Mutating an antibody Fv against the electron transfer subunit of dihydroorotate dehydrogenase B

The target is the FAD-binding FR-type domain of the electron transfer subunit of dihydroorotate dehydrogenase B (NAD(+)) from Shouchella clausii.

Target sequence: KKQGRLTIVKQTEVARDSYELVLEGELVKHMSQPGQFLHVRVDESEDLLLRRPISIANIDPEKEQVTMIYRAGGAGTKRLAAQRVGTEVDVLGPLGQGFPL

Starting Fv, numbered sequentially along each chain: VH: DVQLQESGPSLVKPSQTLSLTCSVTGDSITNGRWSWIRKFPGNRLEYMGYVNAAGVTYYNPSLKSRISITRDTSKNQYYLDLNSVTTEDTATYYCANRGLRYWGQGTLVTVSA VL: DIVLTQSPATLSVTPGNSVSLSCRASQSVEKFLHWYQQKSHESPRLLIKFANQLVSGIPSRFSGSGSGTDFTLSINSVETEDFGMYFCQQRYEKLRTFGGGTKLEIK

Predicted structure:
């Protein structure tokens, strides 16, 4: 629904091929519920555009941070997993409705 | 609980660099974004900028290239440098988290010959 | 920059009476508007976040309302410790901006 750039502030392998990714930035204020999704673009290369949505695991509104957990199983997610802390990624979201409360 | 405290000189001469330190306790400065704000005589508040958890900065465009915000994670401190100051930079300077929930007590810096 | 205009500049009130303070934004900030109190020689204290959410530990006589461009801070039955400056602050844009303040003083 919204598009913006977020900064990778943490990326840690938490299990085999599974990563905890923490993104920070102004777009987070529009995210309200776990279970919503974000489309993440690693770079501007058309060959490696990440179109796959990744689910939101946690939101910290005070720090304007969102936590995502994903498996690096495809070329796009493997490229995301290789990104260093401090890298900006282009994000589209939030998408989806999340869970009823 | 999170506490912030500003330190640095209270008097700076025009054309010099204003340099302040914010010491943070109760949280790591690698958790979130950390800000500088100033309050001019007459009660006008101005957001100056922040440094984020990855060391990336954002600066108020009105301060252009005069401002630098840096950090030392081993000391849990972050810093403000404001170059080429004039009397118009006289203000009370605050450090605060990005959400502006937790503020330091503020330190008055006077720019005068 | 988003300009926040607060009115009145000064509001004199007898303790026990209720007051409302206005903040008007130059463009919509949706609900991304915070209210602060600052007493003499103190740092700002967050009262209301996101237009209408009372911060934990703040007395229930404080409330906020509004969205878009027009916002109100209400204080029901003002107490002597409430006198001081009140500022609104928007977090809609990356560059946070503040209103010019309303001084609440004893009548």
């Amino acid at each position: 629904k919204k598009q913006g750039r977020l900064t990778i502030v943490k990326q840690t392998e938490v299990a085999r091929d599974s990563y905890e990714l923490v993104l920070e930035g102004e777009l987070v204020k529009h995210m309200s519920q776990p279970g919503q999704f974000l489309h993440v673009r690693v770079d501007e290369s058309e060959d490696l555009l990440l179109r796959r949505p990744i689910s939101i695991a946690n939101i910290d509104p005070e720090k304007e941070q969102v936590t995502m957990i994903y498996r690096a199983g495809g070329a796009g997610t493997k490229r995301l997993a290789a990104q260093r802390v401090g890298t900006e990624v282009d994000v589209l979201g939030p998408l989806g409705q999340g869970f009823p409360l | 609980d999170v506490q912030l405290q500003e330190s640095g000189p209270s008097l700076v001469k025009p054309s010099q660099t204003l340099s302040l330190t914010c010491s943070v306790t109760g949280d790591s400065i690698t958790n979130g974004r950390w800000s500088w704000i100033r309050k001019f005589p007459g009660n006008r508040l101005e957001y100056m900028g922040y440094v984020n958890a990855a060391g990336v900065t954002y600066y108020n465009p009105s301060l252009k290239s005069r401002i630098s915000i840096t950090r030392d994670t081993s000391k849990n401190q972050y810093y403000l440098d404001l170059n080429s100051v004039t009397t118009e930079d006289t203000a009370t300077y605050y450090c605060a988290n990005r959400g502006l929930r937790y503020w330091g007590q503020g330190t008055l810096v006077t720019v005068s010959a | 920059d988003i300009v926040l205009t607060q009115s009145p500049a000064t509001l004199s009130v007898t303790p026990g009476n209720s007051v409302s303070l206005s903040c008007r934004a130059s463009q919509s900030v949706e609900k991304f508007l915070h209210w602060y109190q600052q007493k003499s020689h103190e740092s700002p204290r967050l009262l209301i976040k996101f237009a209408n959410q009372l911060v934990s530990g703040i007395p229930s006589r404080f409330s906020g309302s509004g969205s878009g461009t027009d916002f109100t801070l209400s204080i029901n039955s003002v107490e002597t410790e409430d006198f001081g400056m009140y500022f609104c602050q928007q977090r809609y844009e990356k560059l946070r901006t503040f209103g010019g303040g309303t001084k609440l003083e004893i009548k």

Every structure and outcome here is a model's prediction of the interface, and none is a laboratory measurement.

Trial 1. With heavy Gly32Ala, predicted binding to the target drops. The glycine in CDR-H1 only grazes target Glu24, Lys63 and Gln65, whereas alanine rests against Lys63. That added contact does not explain the loss, and the starting design remains the baseline.

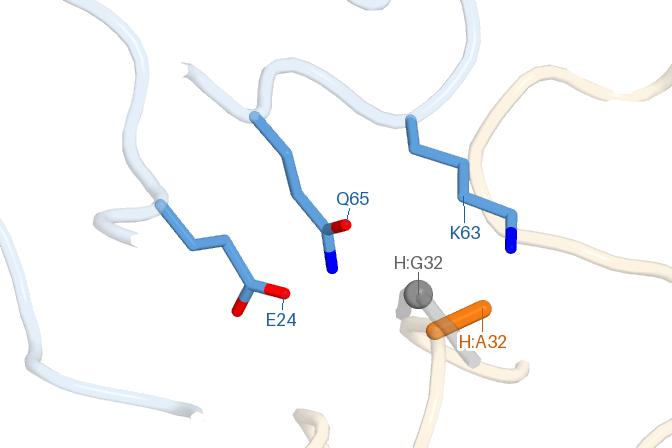
Heavy Gly32Ala beside target Glu24, Lys63 and Gln65, with the old side chain gray, the new one orange and target residues blue. Each close-up shows one of several predicted models, with close polar atoms joined by dashes; some don't hold up in repeat predictions, and the text doesn't count them.

Trial 2. Modelling heavy Asn52Thr + heavy Arg101Lys suggests far poorer binding. In the baseline, heavy Asn52 brushes target Thr7 and Glu24, and heavy Arg101 brushes target Glu62. Both mutations look conservative, yet the variant cannot be placed reliably on the target, so there are no new contacts to interpret.

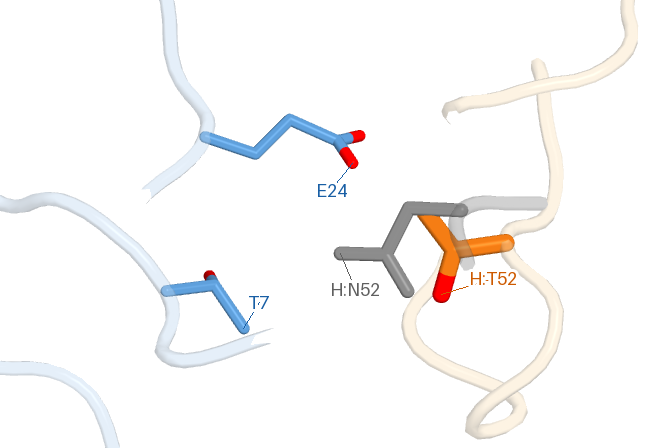
Heavy Asn52Thr, overlaid on the baseline pose, near target Thr7 and Glu24.

Trial 3. By the model's reckoning, the light Lys94Arg variant is a weaker binder than the baseline. Either side chain lies against target Glu26, and light Arg91 even adds packing with target Glu64. The charge is conserved, and the contacts offer no clear reason for the decline.

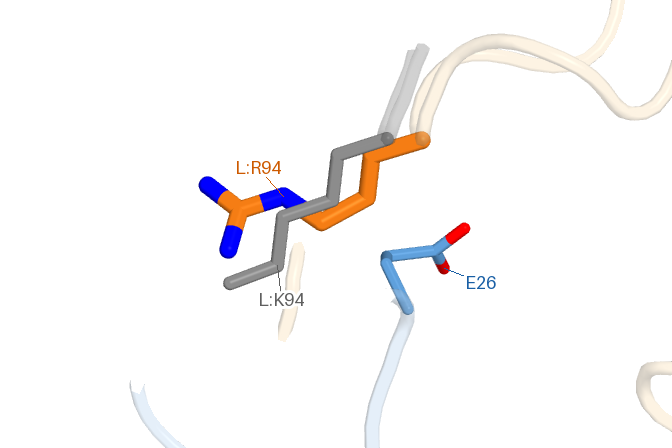
Light Lys94Arg next to target Glu26.

Trial 4. With heavy Gly99Glu + light Arg91Gly, predicted binding rises. Light 91, in CDR-L3, gives up a salt bridge to target Glu64 and a hydrogen bond to the backbone of target Pro61. Heavy 99, in CDR-H3, goes from skimming target Glu62 to packing against Glu62 and Lys63 and bonding to the latter's backbone. Heavy Arg33 also bonds to that backbone, while light Lys49 and Phe50 settle against target Glu62. Removing a long arginine may let the neighboring loops sit closer, though the pair does not separate the two effects. This variant becomes the baseline.

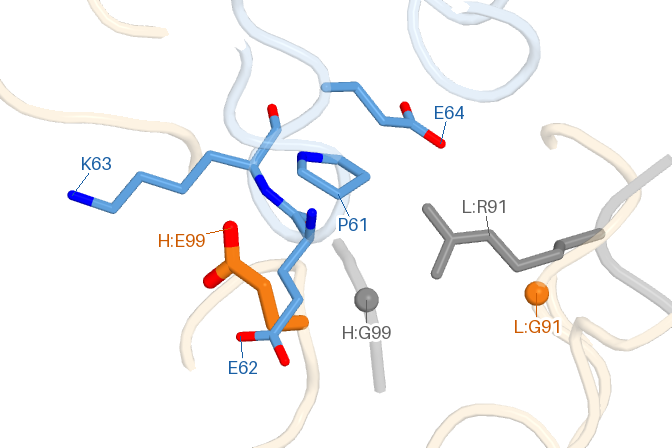
Light Arg91Gly and heavy Gly99Glu along target Pro61, Glu62, Lys63 and Glu64.

Trial 5. Modelling heavy Gly32Ala + heavy Trp34Gln suggests better binding. The alanine again meets target Lys63, while heavy 34 makes no lasting target contact in either form. The backbone of heavy Asn31 gains a hydrogen bond to target Gln65, heavy Asn52 closes on target Glu24, and heavy Ala54 shifts from target Val85 to Val9. Heavy Arg33 loses its bond to the target backbone, and heavy Arg98 its salt bridge to target Glu26. Since the alanine alone was unfavorable in trial 1, either the glutamine helps indirectly or the altered background matters. Both mutations are carried forward.

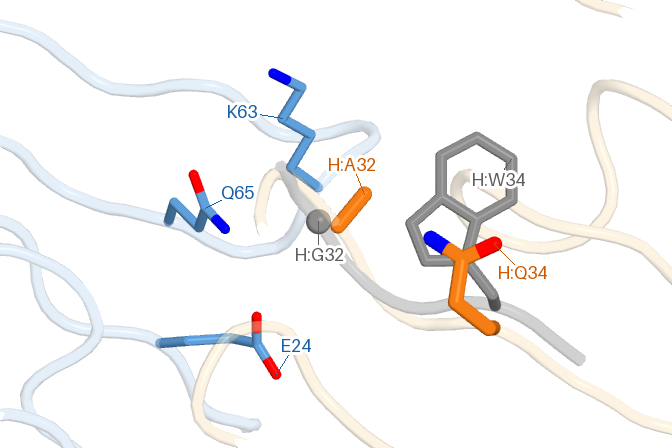
Heavy Gly32Ala and heavy Trp34Gln with target Glu24, Lys63 and Gln65.

Trial 6. The model makes light Phe32Arg a far weaker binder than the baseline. This CDR-L1 ring leans on target Lys29. Arginine keeps the contact and adds a hydrogen bond to the lysine's backbone, but light Gly91 loses its own bond to that residue, and heavy Arg33 its salt bridge to target Glu26. A positive charge probably makes a poorer neighbor for lysine than an aromatic face does.

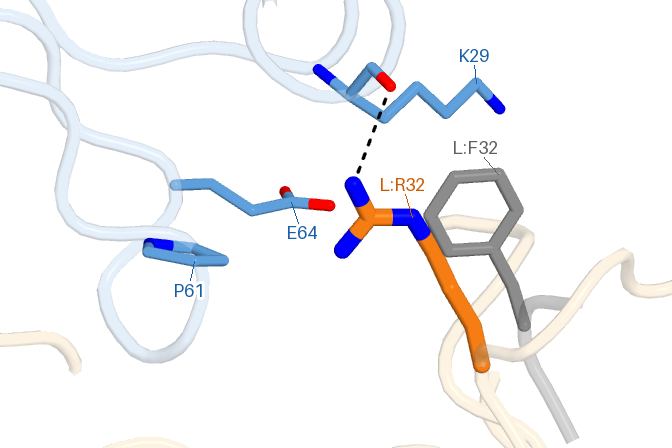
Light Phe32Arg among target Lys29, Pro61 and Glu64.

Trial 7. With heavy Ala53Leu + light Lys94Met, computed binding drops sharply. The two positions keep their respective partners, target Val9 and Glu26. Elsewhere, heavy Asn31 and Ala32 let go of target Gln65 and Lys63, and light Lys49 stops packing against target Glu62. Leucine may push CDR-H2 outward, and methionine removes a positive charge beside a glutamate. Either could be responsible.

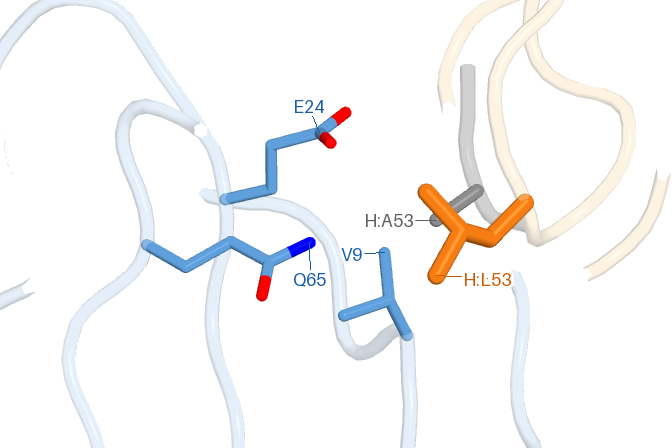
Heavy Ala53Leu near target Val9, Glu24 and Gln65.

Trial 8. The prediction for heavy Arg98Lys + light Phe32Ile is poorer binding. Heavy Arg98 sits near the like charge of target Lys63, and its replacement packs against both Glu62 and Lys63. Isoleucine still touches target Lys29. However, heavy Arg33 loses its packing with target Glu24 and its salt bridge to Glu26, which may outweigh the local gains.

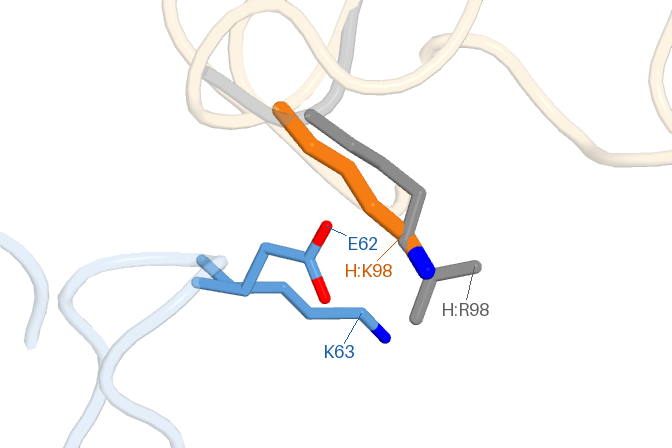
Heavy Arg98Lys beside target Glu62 and Lys63.

Trial 9. By the model's reckoning, heavy Arg33Leu + light Tyr92Thr binds more weakly than the baseline. Heavy Arg33 forms salt bridges with target Glu24, Glu26 and Glu64, whereas leucine has no charge to offer and scarcely reaches Glu24 and Glu64. Light 92 stays marginal to target Glu26 and Lys29. The lost salt bridges are the likelier cause, despite new contacts such as light Phe32 against target His30.

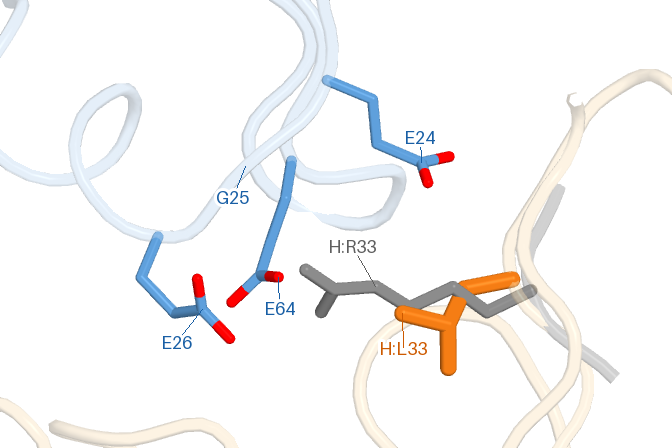
Heavy Arg33Leu facing target Glu24, Glu26 and Glu64.

Trial 10. With heavy Arg33Trp + light Gly91Leu, predicted binding falls steeply. No dependable complex emerges, so any explanation rests on the old contacts. Tryptophan cannot replace the arginine's salt bridges, and leucine may crowd the spot where the backbone of light Gly91 bonds to target Lys29.

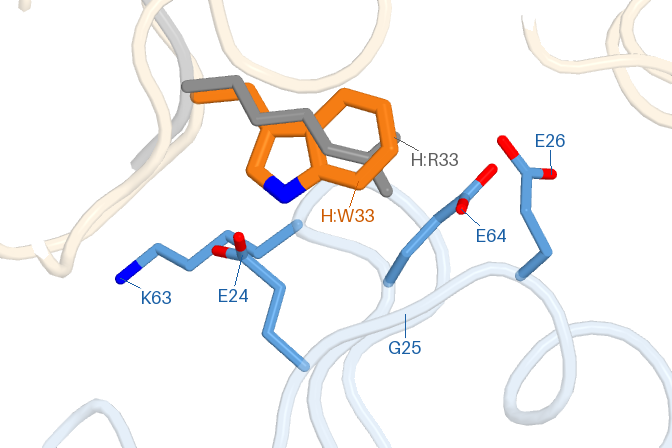
Heavy Arg33Trp with target Glu24, Glu26, Lys63 and Glu64.

Trial 11. Modelling light Phe32Val + light Arg96Tyr suggests much poorer binding. Valine keeps contact with target Lys29. Light Arg96 pairs with target Glu26 and Glu64, while tyrosine only grazes Lys29 and Glu64. Easing the repulsion from Lys29 and gaining contacts from light Glu30 to target Lys2 and His30 apparently cannot make up for the missing arginine and phenyl ring.

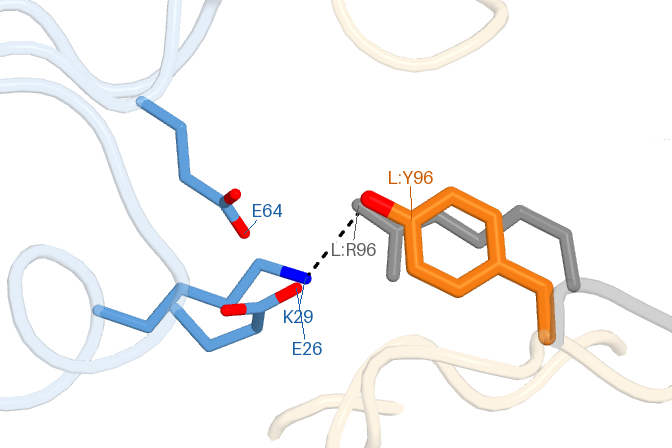
Light Arg96Tyr near target Glu26, Lys29 and Glu64.

Trial 12. The model puts heavy Arg33Lys + light Arg96Tyr far below the baseline as a binder. Lysine retains only the salt bridge to target Glu64, which tyrosine hardly touches. Target Glu24 and Glu26 thus lose their charged partners at these positions. Arginine's broad guanidinium can span carboxylates more readily than lysine's amine, though the accompanying tyrosine obscures what that difference costs.

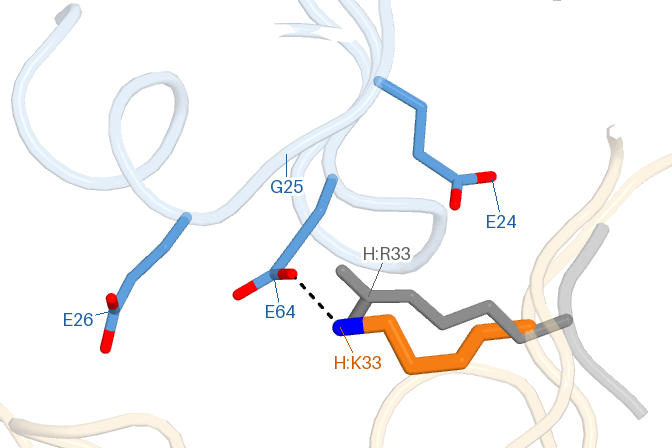
Heavy Arg33Lys facing target Glu24, Glu26 and Glu64.

Trial 13. With heavy Ala54Thr, modelled binding drops sharply. The alanine's methyl group sits against target Val9, and the threonine variant finds no trustworthy placement. Such a large effect from one modest mutation suggests that this hydrophobic contact has little tolerance for a branched, polar side chain.

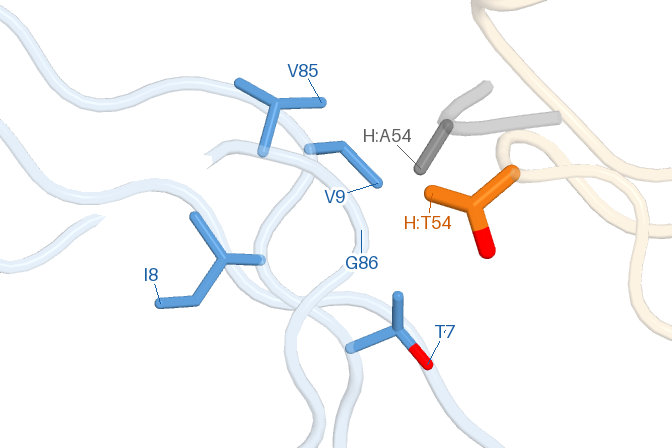
Heavy Ala54Thr among target Thr7, Ile8, Val9, Val85 and Gly86.

Trial 14. The prediction for heavy Arg33His + light Phe50Ile is far poorer binding. Histidine, shorter and mostly neutral, touches target Glu64 but makes none of the arginine's salt bridges. In CDR-L2, isoleucine loses the ring's contact with target Pro61, and neighboring light Lys49 no longer packs against target Glu62. Both mutations plausibly contribute.

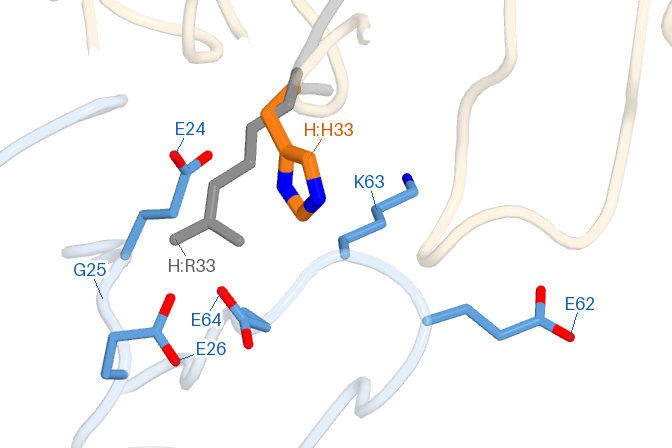
Heavy Arg33His with target Glu24, Glu26, Glu62, Lys63 and Glu64.

Trial 15. By the model's reckoning, the heavy Glu99Gly variant is a stronger binder than the baseline. Glutamate packs against target Glu62 but brings its charge close to target Glu64. Glycine gives up most of that contact, and relief of the repulsion probably more than repays it. This reversal also hints that light Arg91Gly was the useful half of trial 4, although the background has since changed. The variant becomes the baseline.

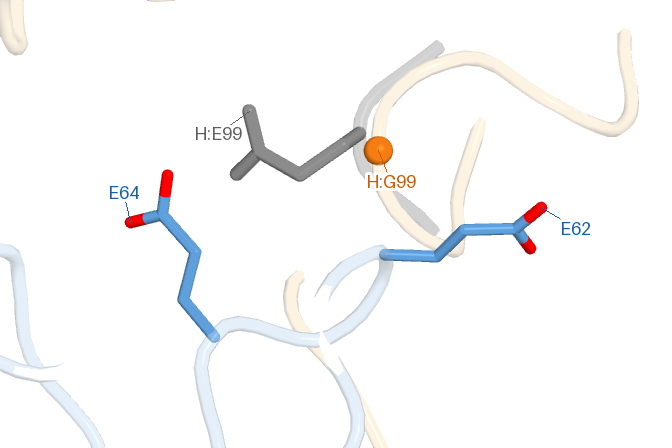
Heavy Glu99Gly beside target Glu62 and Glu64.

Trial 16. With heavy Ala53Met + heavy Ala54Val, predicted binding falls a long way. Both alanines nestle against target Val9, and the enlarged pair yields no reliable pose. Because both replacements are hydrophobic, a shortage of room is the natural inference, in keeping with trials 7 and 13.

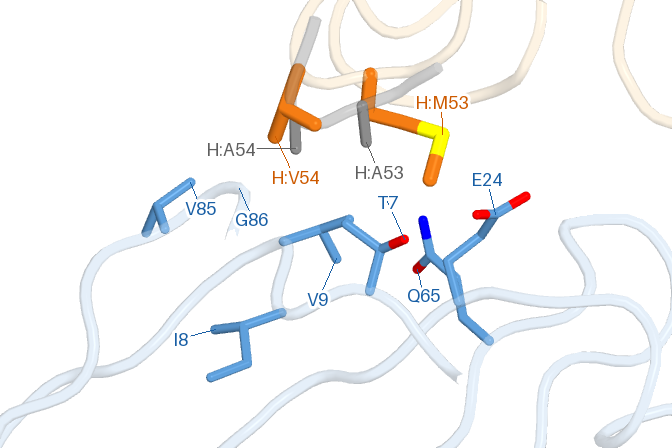
Heavy Ala53Met and heavy Ala54Val near target Val9, Glu24, Gln65 and Val85.

Trial 17. Modelling heavy Asn31Asp + light Arg96Asp suggests much poorer binding. Heavy 31 keeps its backbone hydrogen bond to target Gln65. Light 96 loses its salt bridges to target Glu26 and Glu64 and leaves the interface, as one would expect of a carboxylate facing other carboxylates. The disturbance seems to spread, since heavy Arg33 and Arg98 lose salt bridges to target Glu26 and Glu62 respectively, and heavy Asn52 its hydrogen bond to target Glu24.

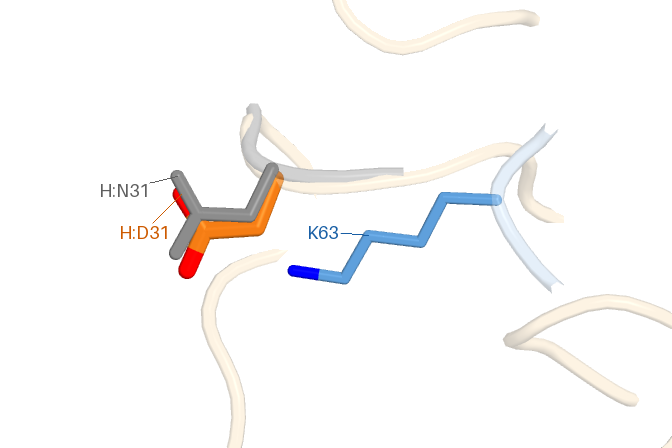
Heavy Asn31Asp near target Lys63.

Trial 18. The model makes heavy Arg98Lys + light Phe32Gly a far weaker binder than the baseline. Heavy Arg98 now has a salt bridge to target Glu62, which lysine loses while still lying against Lys63. Glycine removes the ring from target Lys29. Light Tyr92 picks up contacts there, but light Gly91 loses its hydrogen bond and heavy Arg33 its salt bridge to target Glu26. Either mutation could account for the decline.

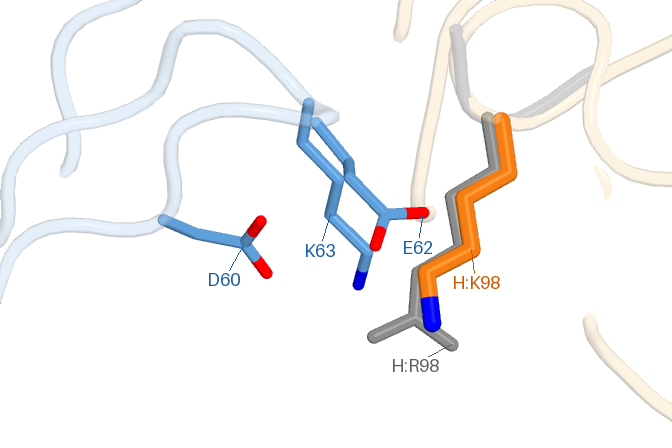
Heavy Arg98Lys with target Asp60, Glu62 and Lys63.

The best design overall comes from trial 15 and is predicted to bind far better than the start. It carries heavy Gly32Ala + heavy Trp34Gln + light Arg91Gly, with heavy 99 back at its original glycine.

Final Fv: VH: DVQLQESGPSLVKPSQTLSLTCSVTGDSITNARQSWIRKFPGNRLEYMGYVNAAGVTYYNPSLKSRISITRDTSKNQYYLDLNSVTTEDTATYYCANRGLRYWGQGTLVTVSA VL: DIVLTQSPATLSVTPGNSVSLSCRASQSVEKFLHWYQQKSHESPRLLIKFANQLVSGIPSRFSGSGSGTDFTLSINSVETEDFGMYFCQQGYEKLRTFGGGTKLEIK

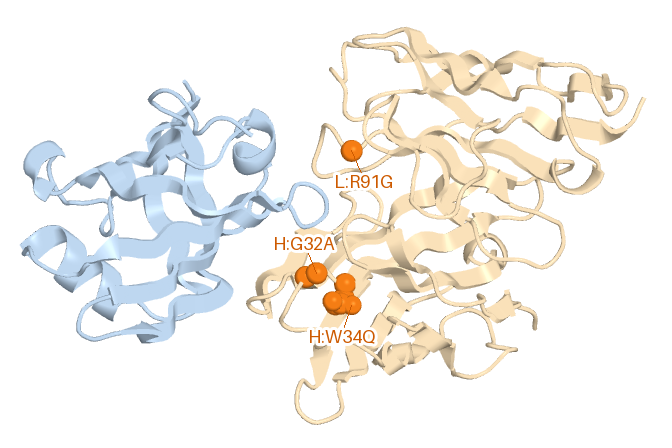
The whole final complex, with the target pale blue, the binder pale orange and side chains that differ from the start as orange spheres.

The predictions favor a binder that meets this target's glutamates with positive charge. Heavy Arg33 spans target Glu24, Glu26 and Glu64, light Arg96 shares the last two, and heavy Arg98 and light Lys49 pair with target Glu62. Every variant replacing one of those arginines fares worse, even with lysine, though each also carries a second mutation.

Around these charges, the model prefers small alanines at heavy 53 and 54 against target Val9, phenylalanine at light 32 against target Lys29 and at light 50 against target Pro61 and Glu62, and lysine at light 94 beside target Glu26. Heavy Asn52 and the backbone of heavy Asn31 supply hydrogen bonds to target Glu24 and Gln65. Glycine appears to suit light 91, and heavy Ala32 is favored in the later background together with heavy Gln34. The predictions argue against extra bulk at heavy 53 and 54, a positive charge at light 32, and acidic side chains facing the glutamates, even where such a mutation adds a contact.